User: The target is a cold shock domain-containing protein from Chitinophagaceae: MRKGVVSYFNSGKGFGFIEDHENGRRLFVHQSSADLMLQEGLEVFFESERGPKGYTAVHVSGSKPQEIQ

The starting antibody Fv is: VH: EVKLDETGGGLVQPGRPMKLSCVASGFSITNIFINWVRQSPEKGLEWVAQIYSEDEDVETYYSDSVKGRFTISRDDSKSSVYLQMNNLRVEDMGIYYCTGYYNRKLYWGQGTSVTVSS VL: DVVMTQTPLSLPVSLGDQASISCRSSQSDPLAIANSYNRWYLQKPGQSPKVLIYKYSNRASGVPDRFSGSGSGTDFTLKISRVEAEDLGVYFCSQDLEHSITFGGGTKLEIK

Predicted structure:
Amino acid sequence: MRKGVVSYFNSGKGFGFIEDHENGRRLFVHQSSADLMLQEGLEVFFESERGPKGYTAVHVSGSKPQEIQ
Amino acid sequence: EVKLDETGGGLVQPGRPMKLSCVASGFSITNIFINWVRQSPEKGLEWVAQIYSEDEDVETYYSDSVKGRFTISRDDSKSSVYLQMNNLRVEDMGIYYCTGYYNRKLYWGQGTSVTVSS
Amino acid sequence: DVVMTQTPLSLPVSLGDQASISCRSSQSDPLAIANSYNRWYLQKPGQSPKVLIYKYSNRASGVPDRFSGSGSGTDFTLKISRVEAEDLGVYFCSQDLEHSITFGGGTKLEIK
Repeated sequence: MRKGVVSYFNSGKGFGFIEDHENGRRLFVHQSSADLMLQEGLEVFFESERGPKGYTAVHVSGSKPQEIQ
Repeated sequence: EVKLDETGGGLVQPGRPMKLSCVASGFSITNIFINWVRQSPEKGLEWVAQIYSEDEDVETYYSDSVKGRFTISRDDSKSSVYLQMNNLRVEDMGIYYCTGYYNRKLYWGQGTSVTVSS
Repeated sequence: DVVMTQTPLSLPVSLGDQASISCRSSQSDPLAIANSYNRWYLQKPGQSPKVLIYKYSNRASGVPDRFSGSGSGTDFTLKISRVEAEDLGVYFCSQDLEHSITFGGGTKLEIK
């Protein structure tokens, strides 16, 4: 689980980029992969997924998921 | 402490090779972009090459001015990134920096000087 | 190739003056611009560049508030409201692109 910030978001088309806080990689994100409304400047948690066209952010949330013990 | 340290510069004749090293301290270079940037009076700051690695997949990129002559590589066990410079030209001389973005901050090394002269 | 145009090349000032430096990137692709990252740096003699401003207007840690940045898209500006002696040196801008970095040519801020 990684942490980042929404660096760009096009609300009309429902996509943007997340900047990874650790390494600065900018990952494509679609609104359908998030459990909250995305907007530029929003801090999020996410998972990185490598696809044929590069890295995509998935399972995007506004809070760190609770671990089940 | 997080830092980058370049070594390996010096005097070299045109047409000869030289290898630079960049050692990272205080963080893992896994999943980190490392760039080489050089600086000369004539051209100012100029991007040279980039390396990124995740899960043993390595991506490398080069400026057109060095493509085919320079090779960027890494050895994670030594926390090091290298720039192998072959067939050096006078226009390659300058101060070479490595840079890395880690934990929302951009780090620059101190630089290593490369002089290309006959 | 993306070219970063930085003006002016030399900026003579008196201490206490306001200073303004501008950069413009030749990048024209809206998605590449949205996926880019810009910075302002100060380089003092014998030192590596030090980040002052990132992403148009954000001050890096420890940078005095007399430094401010502004801009959008491909155009961005650095301002110093009251120049102090420690601000003298060479200023650079940069733009991170997907797999490369483009730098401005530099502005020497010096006492006239």

Where does the Fv sit?

Advisor: All structures and binding effects here are model predictions, not experimental findings. Numbering is sequential along each chain, and residues without VH or VL belong to the target.

VH gathers around the target's H21–N23 loop and the following strand residues G24 and R25, reaching toward R50 and Y55. VL meets the aromatic Y8, F15 and F17, along with E19 and R26.

User: What happens with VH F33R, VH Y101S and VL L31I together?

Advisor: The design comes out behind the start in the prediction. Originally VH F33 packs against R25, VH Y101 hydrogen-bonds to E19 and lies against N23 and G24, and VL L31 touches F15. The variant has no reliable pose. Arginine beside R25 could be repelled, but no single replacement can be blamed.

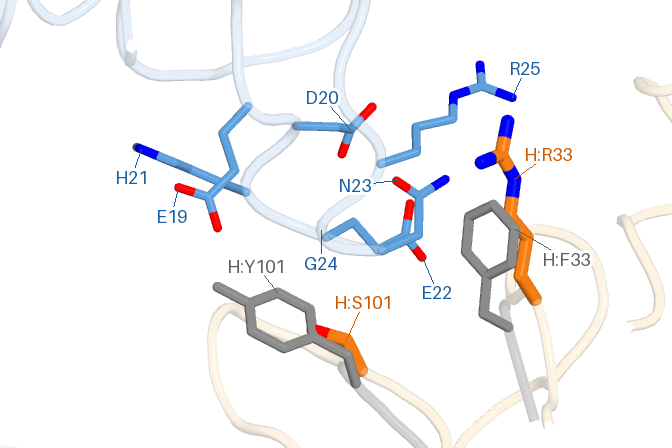
VH Y101S and F33R beside target E19 through R25, with old side chains gray, new ones orange and target residues blue. These views use one predicted model apiece and draw its polar contacts as dashes; the discussion ignores those that don't recur across predictions.

User: And VH I32Y?

Advisor: Binding is less likely, by the model, so the start remains the incumbent. This CDR-H1 isoleucine rests against N23, and with tyrosine the complex cannot be placed confidently. A broad, rigid ring may fit poorly beside the target loop.

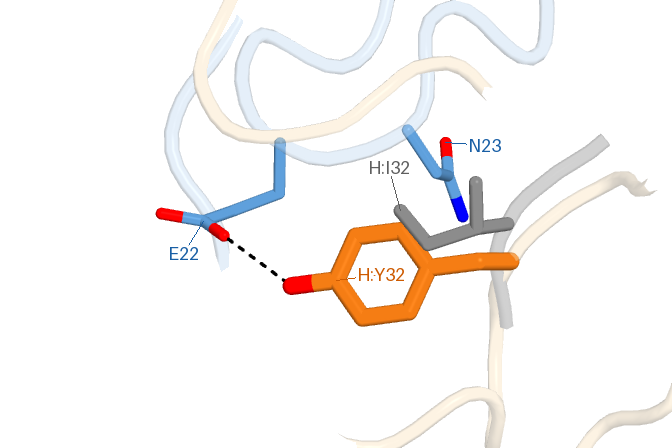
VH I32Y with target E22 and N23.

User: How about VL S36K, in CDR-L1?

Advisor: It falls behind in the prediction and is dropped. Serine only grazes R26, and lysine leaves the pose uncertain. A long, positive side chain may be unwelcome near the target's arginines.

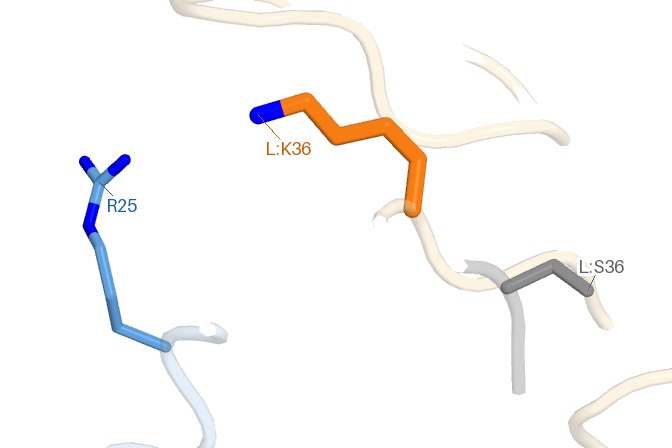
VL S36K with target R25.

User: What does VH Y101F do in CDR-H3?

Advisor: The prediction is about level, and the incumbent stays. Phenylalanine keeps the packing on N23 and G24 but lacks the hydroxyl that bonds to E19. VH Y102 also loses its packing on E22, and VH R104 its backbone bond to H21, at no evident net cost.

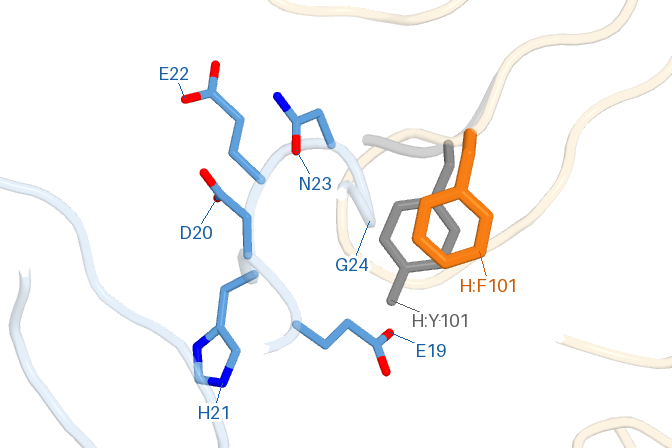
VH Y101F with target E19 through G24.

User: And VH Y101I?

Advisor: It is about as likely to bind as the incumbent, by the model, and is not adopted. Isoleucine also covers N23 and G24 without bonding to E19, which suggests that an aromatic ring is optional here.

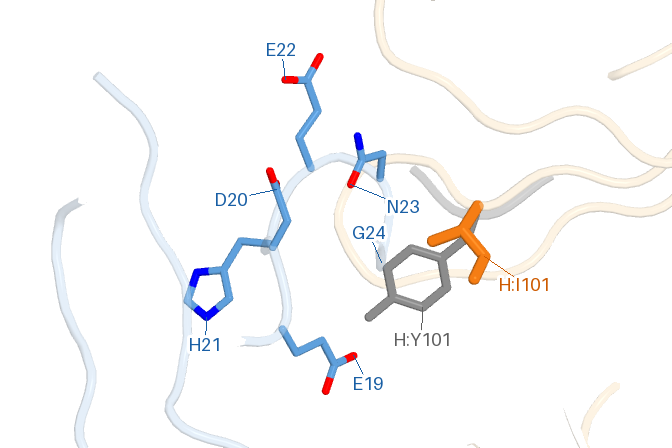
VH Y101I with target E19 through G24.

User: What about VH Y101Q?

Advisor: Predicted binding is essentially unchanged, so tyrosine stays. Glutamine keeps only the N23 contact, while VH Y52 gains packing on Y55. The position apparently accepts polar and nonpolar side chains that reach N23.

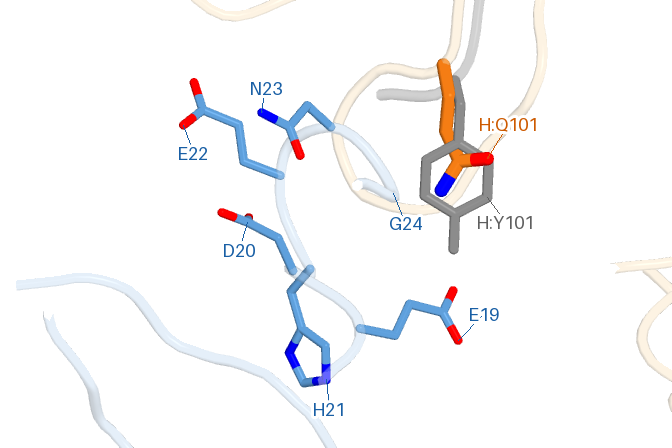
VH Y101Q with target E19 through G24.

User: How does VL A34S fare?

Advisor: The model makes it less likely to bind, and alanine is kept. Its methyl group sits against Y8, whereas serine yields no dependable pose. A hydroxyl may be costly to bury against that ring.

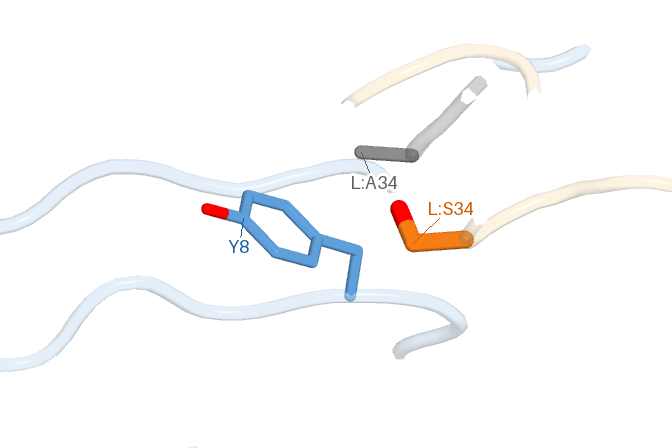
VL A34S with target Y8.

User: What about VH D57E, in CDR-H2?

Advisor: It comes out roughly even in the prediction and is not retained. Aspartate hardly reaches R50 in this model, while the longer glutamate packs against it and forms a salt bridge. Those added contacts bring no clear gain, perhaps because water competes for both charges.

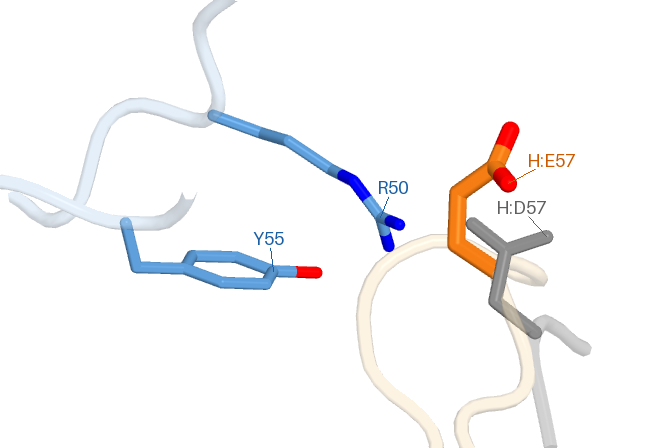
VH D57E with target R50 and Y55.

User: And VH Y102G?

Advisor: The prediction puts it behind the incumbent. Tyrosine packs against E22, and with glycine no trustworthy pose emerges. Besides removing that packing, glycine may loosen CDR-H3 just where the backbones of VH N103 and VH R104 bond to those of E22 and H21.

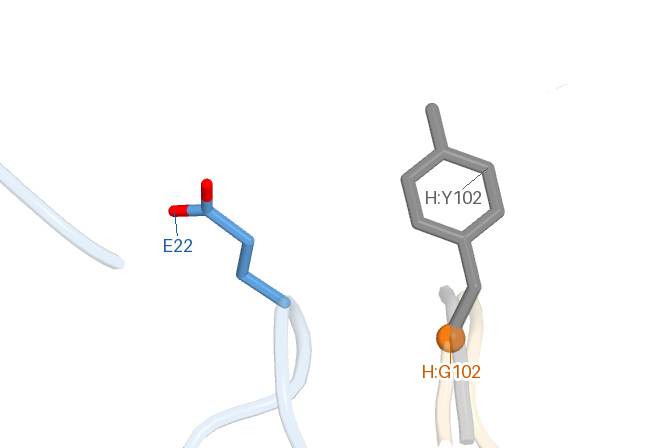
VH Y102G with target E22.

User: What does VH I32K do?

Advisor: This design is more likely to bind, by the model, and becomes the incumbent. Lysine keeps isoleucine's contact with N23, adds packing on E22 and forms a salt bridge with it. Elsewhere, VH E54 gains a salt bridge to R2. A flexible chain with a positive tip seems to suit this acidic loop in a way that tyrosine does not.

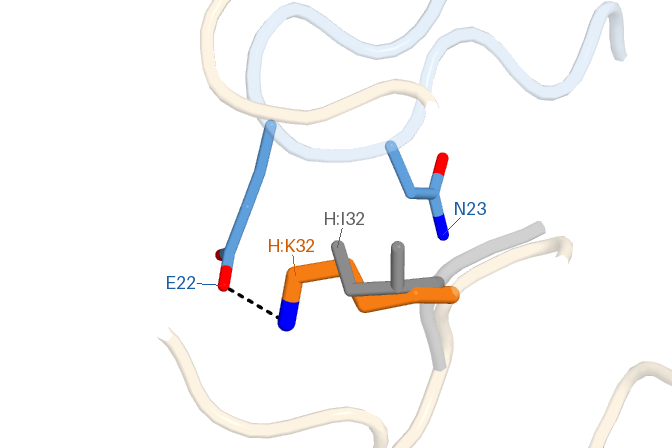
VH I32K with target E22 and N23.

User: How about VL E98Q, in CDR-L3?

Advisor: It comes out behind in the prediction, so glutamate stays. Neither residue touches the target consistently, and the contacts do not explain the result.

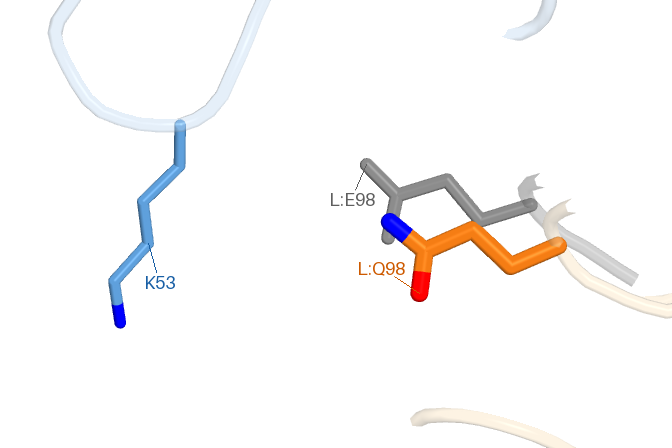
VL E98Q with target K53.

User: What happens with VH N31G, VH D57F and VL L31T together?

Advisor: The combination comes out ahead in the prediction, and all three join VH K32 in the incumbent. VH G31 preserves the hydrogen bond to N23, which uses the backbone. VH D57, by now modelled in a salt bridge with R50, gives way to a ring that packs on that arginine. VL T31 keeps leucine's contact with F17 but gives up F15.

The bond from VH Y52 to N23 and the bridge from VH E54 to R2 also disappear. Aromatic rings often pair well with arginine, but the credit cannot be divided among these replacements.

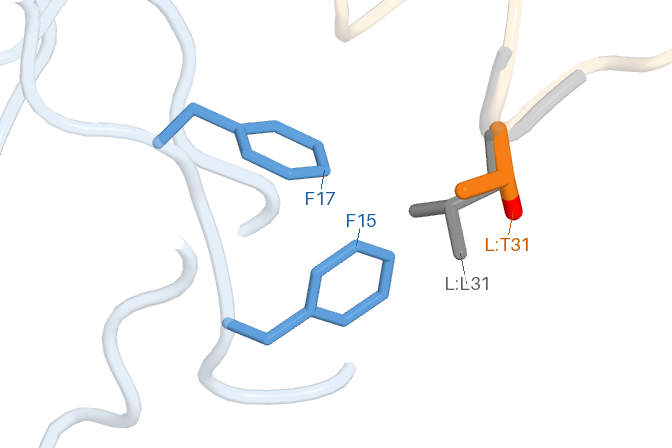
VL L31T with target F15 and F17.

User: And VL A34E?

Advisor: It is far less likely to bind, by the model, and is discarded. In the incumbent, alanine nestles against Y8 and F17, while glutamate leaves no convincing pose. Taken with serine, this suggests that the aromatic patch prefers a small nonpolar partner and especially disfavors a bulkier, charged one.

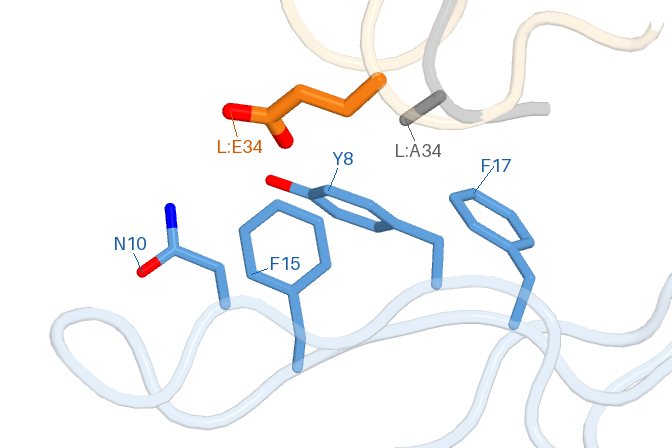
VL A34E with target Y8, N10, F15 and F17.

User: What about VH F33W, in CDR-H1?

Advisor: The variant trails the incumbent in the prediction. Tryptophan packs on R25 as phenylalanine does, and VL Y37 gains contact with R26. However, VH Y52 loses its packing on R25, and VL N35 loses a hydrogen bond to R26. The larger ring may disturb how its neighbors fit around these arginines.

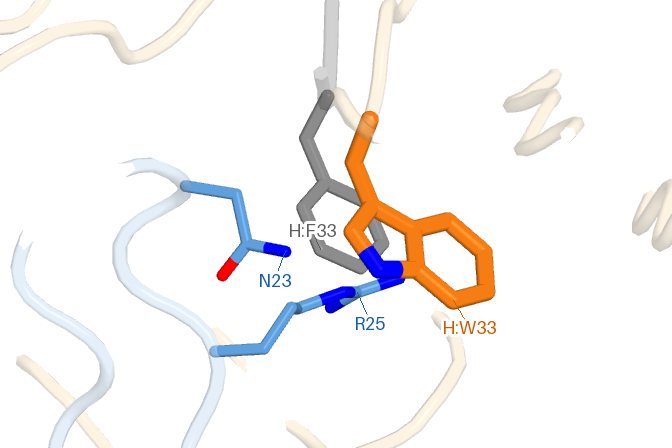
VH F33W with target N23 and R25.

User: How does VL Y37Q fare?

Advisor: By the model it is more likely to bind, and it is carried forward. Tyrosine simply packs against E19, whereas glutamine hydrogen-bonds to it. An amide donor is plausibly a better partner for that carboxylate than the bulk of a ring.

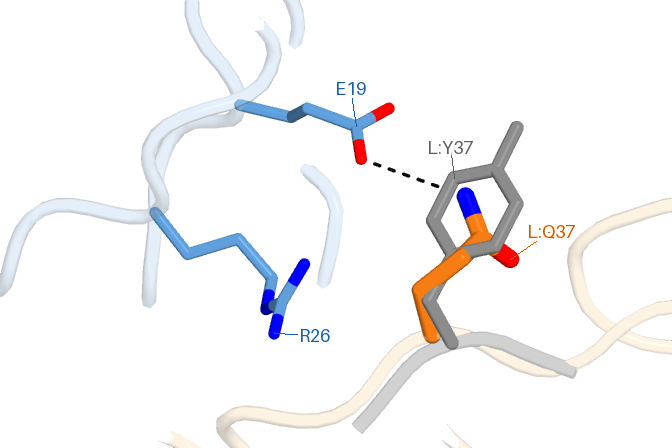
VL Y37Q with target E19 and R26.

User: And VH F33I?

Advisor: It comes out behind in the prediction, leaving phenylalanine in place. Isoleucine still touches R25, and VH E59 even gains a salt bridge to R50, so the contacts alone do not account for the decline. Together with tryptophan, it suggests that R25 favors a flat ring of moderate size.

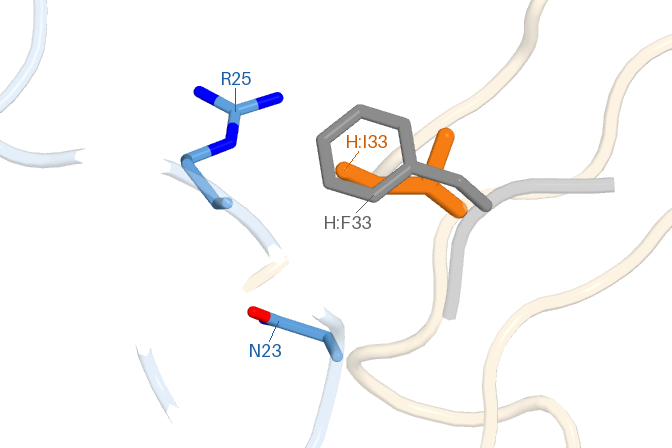
VH F33I with target N23 and R25.

User: What does VH F57W do?

Advisor: Tryptophan comes out ahead in the prediction and enters the incumbent. It retains phenylalanine's packing on R50 and adds a hydrogen bond to Y55. The likely advantage is that indole offers both a broad face for the arginine and an NH donor, which phenylalanine lacks.

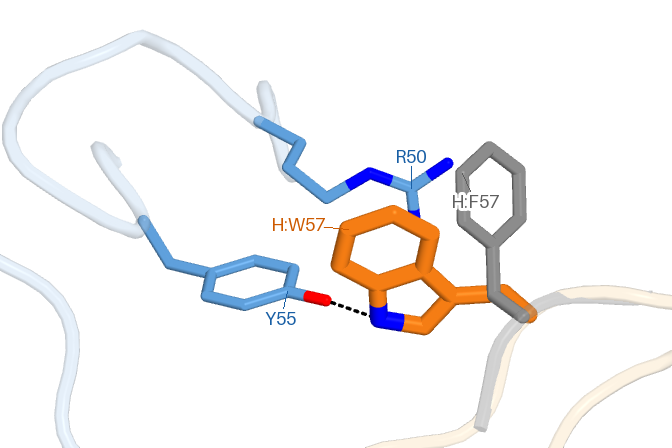
VH F57W with target R50 and Y55.

User: Which design is best overall?

Advisor: The one carrying VH N31G, I32K and D57W with VL L31T and Y37Q. It comes out far ahead of the start in the prediction, with a confidently modelled interface.

Its sequence is: VH: EVKLDETGGGLVQPGRPMKLSCVASGFSITGKFINWVRQSPEKGLEWVAQIYSEDEWVETYYSDSVKGRFTISRDDSKSSVYLQMNNLRVEDMGIYYCTGYYNRKLYWGQGTSVTVSS VL: DVVMTQTPLSLPVSLGDQASISCRSSQSDPTAIANSQNRWYLQKPGQSPKVLIYKYSNRASGVPDRFSGSGSGTDFTLKISRVEAEDLGVYFCSQDLEHSITFGGGTKLEIK

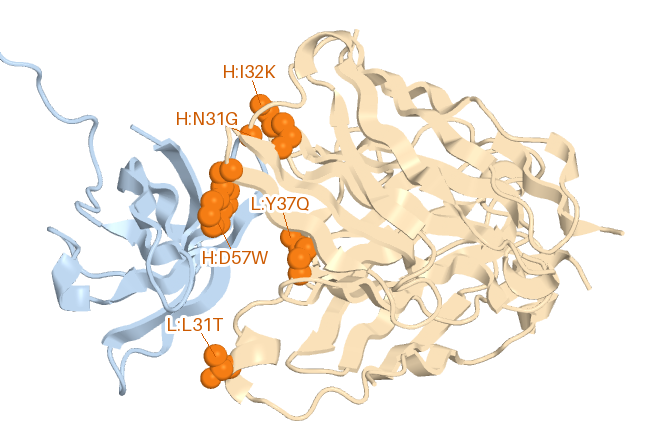
The whole final complex, with the target pale blue, the binder pale orange and side chains that differ from the start as orange spheres.

User: What does this target want from a binder?

Advisor: Around the H21–N23 loop, the predictions favor a flexible positive side chain at VH 32 to pair with E22, and VH Y102 to pack on that same glutamate. Backbone bonds from VH G31, VH N103 and VH R104 also hold the loop. VH 101 is tolerant, with tyrosine, phenylalanine, isoleucine and glutamine performing alike.

At the target's arginines, they favor well-fitted rings: phenylalanine at VH 33 against R25, supported by VH Y52 and a salt bridge from VH E59, and tryptophan at VH 57 against R50, where it also bonds to Y55.

On the VL side, they favor alanine at VL 34 against Y8 and F17, and a glutamine donor at VL 37 for E19. R26 is held by hydrogen bonds from VL N35, VL D96 and VL L97, though those positions go untested.

They disfavor polar or charged replacements at VL 34, tyrosine at VH 32, tryptophan or isoleucine at VH 33, glycine at VH 102, lysine at VL 36 and glutamine at VL 98.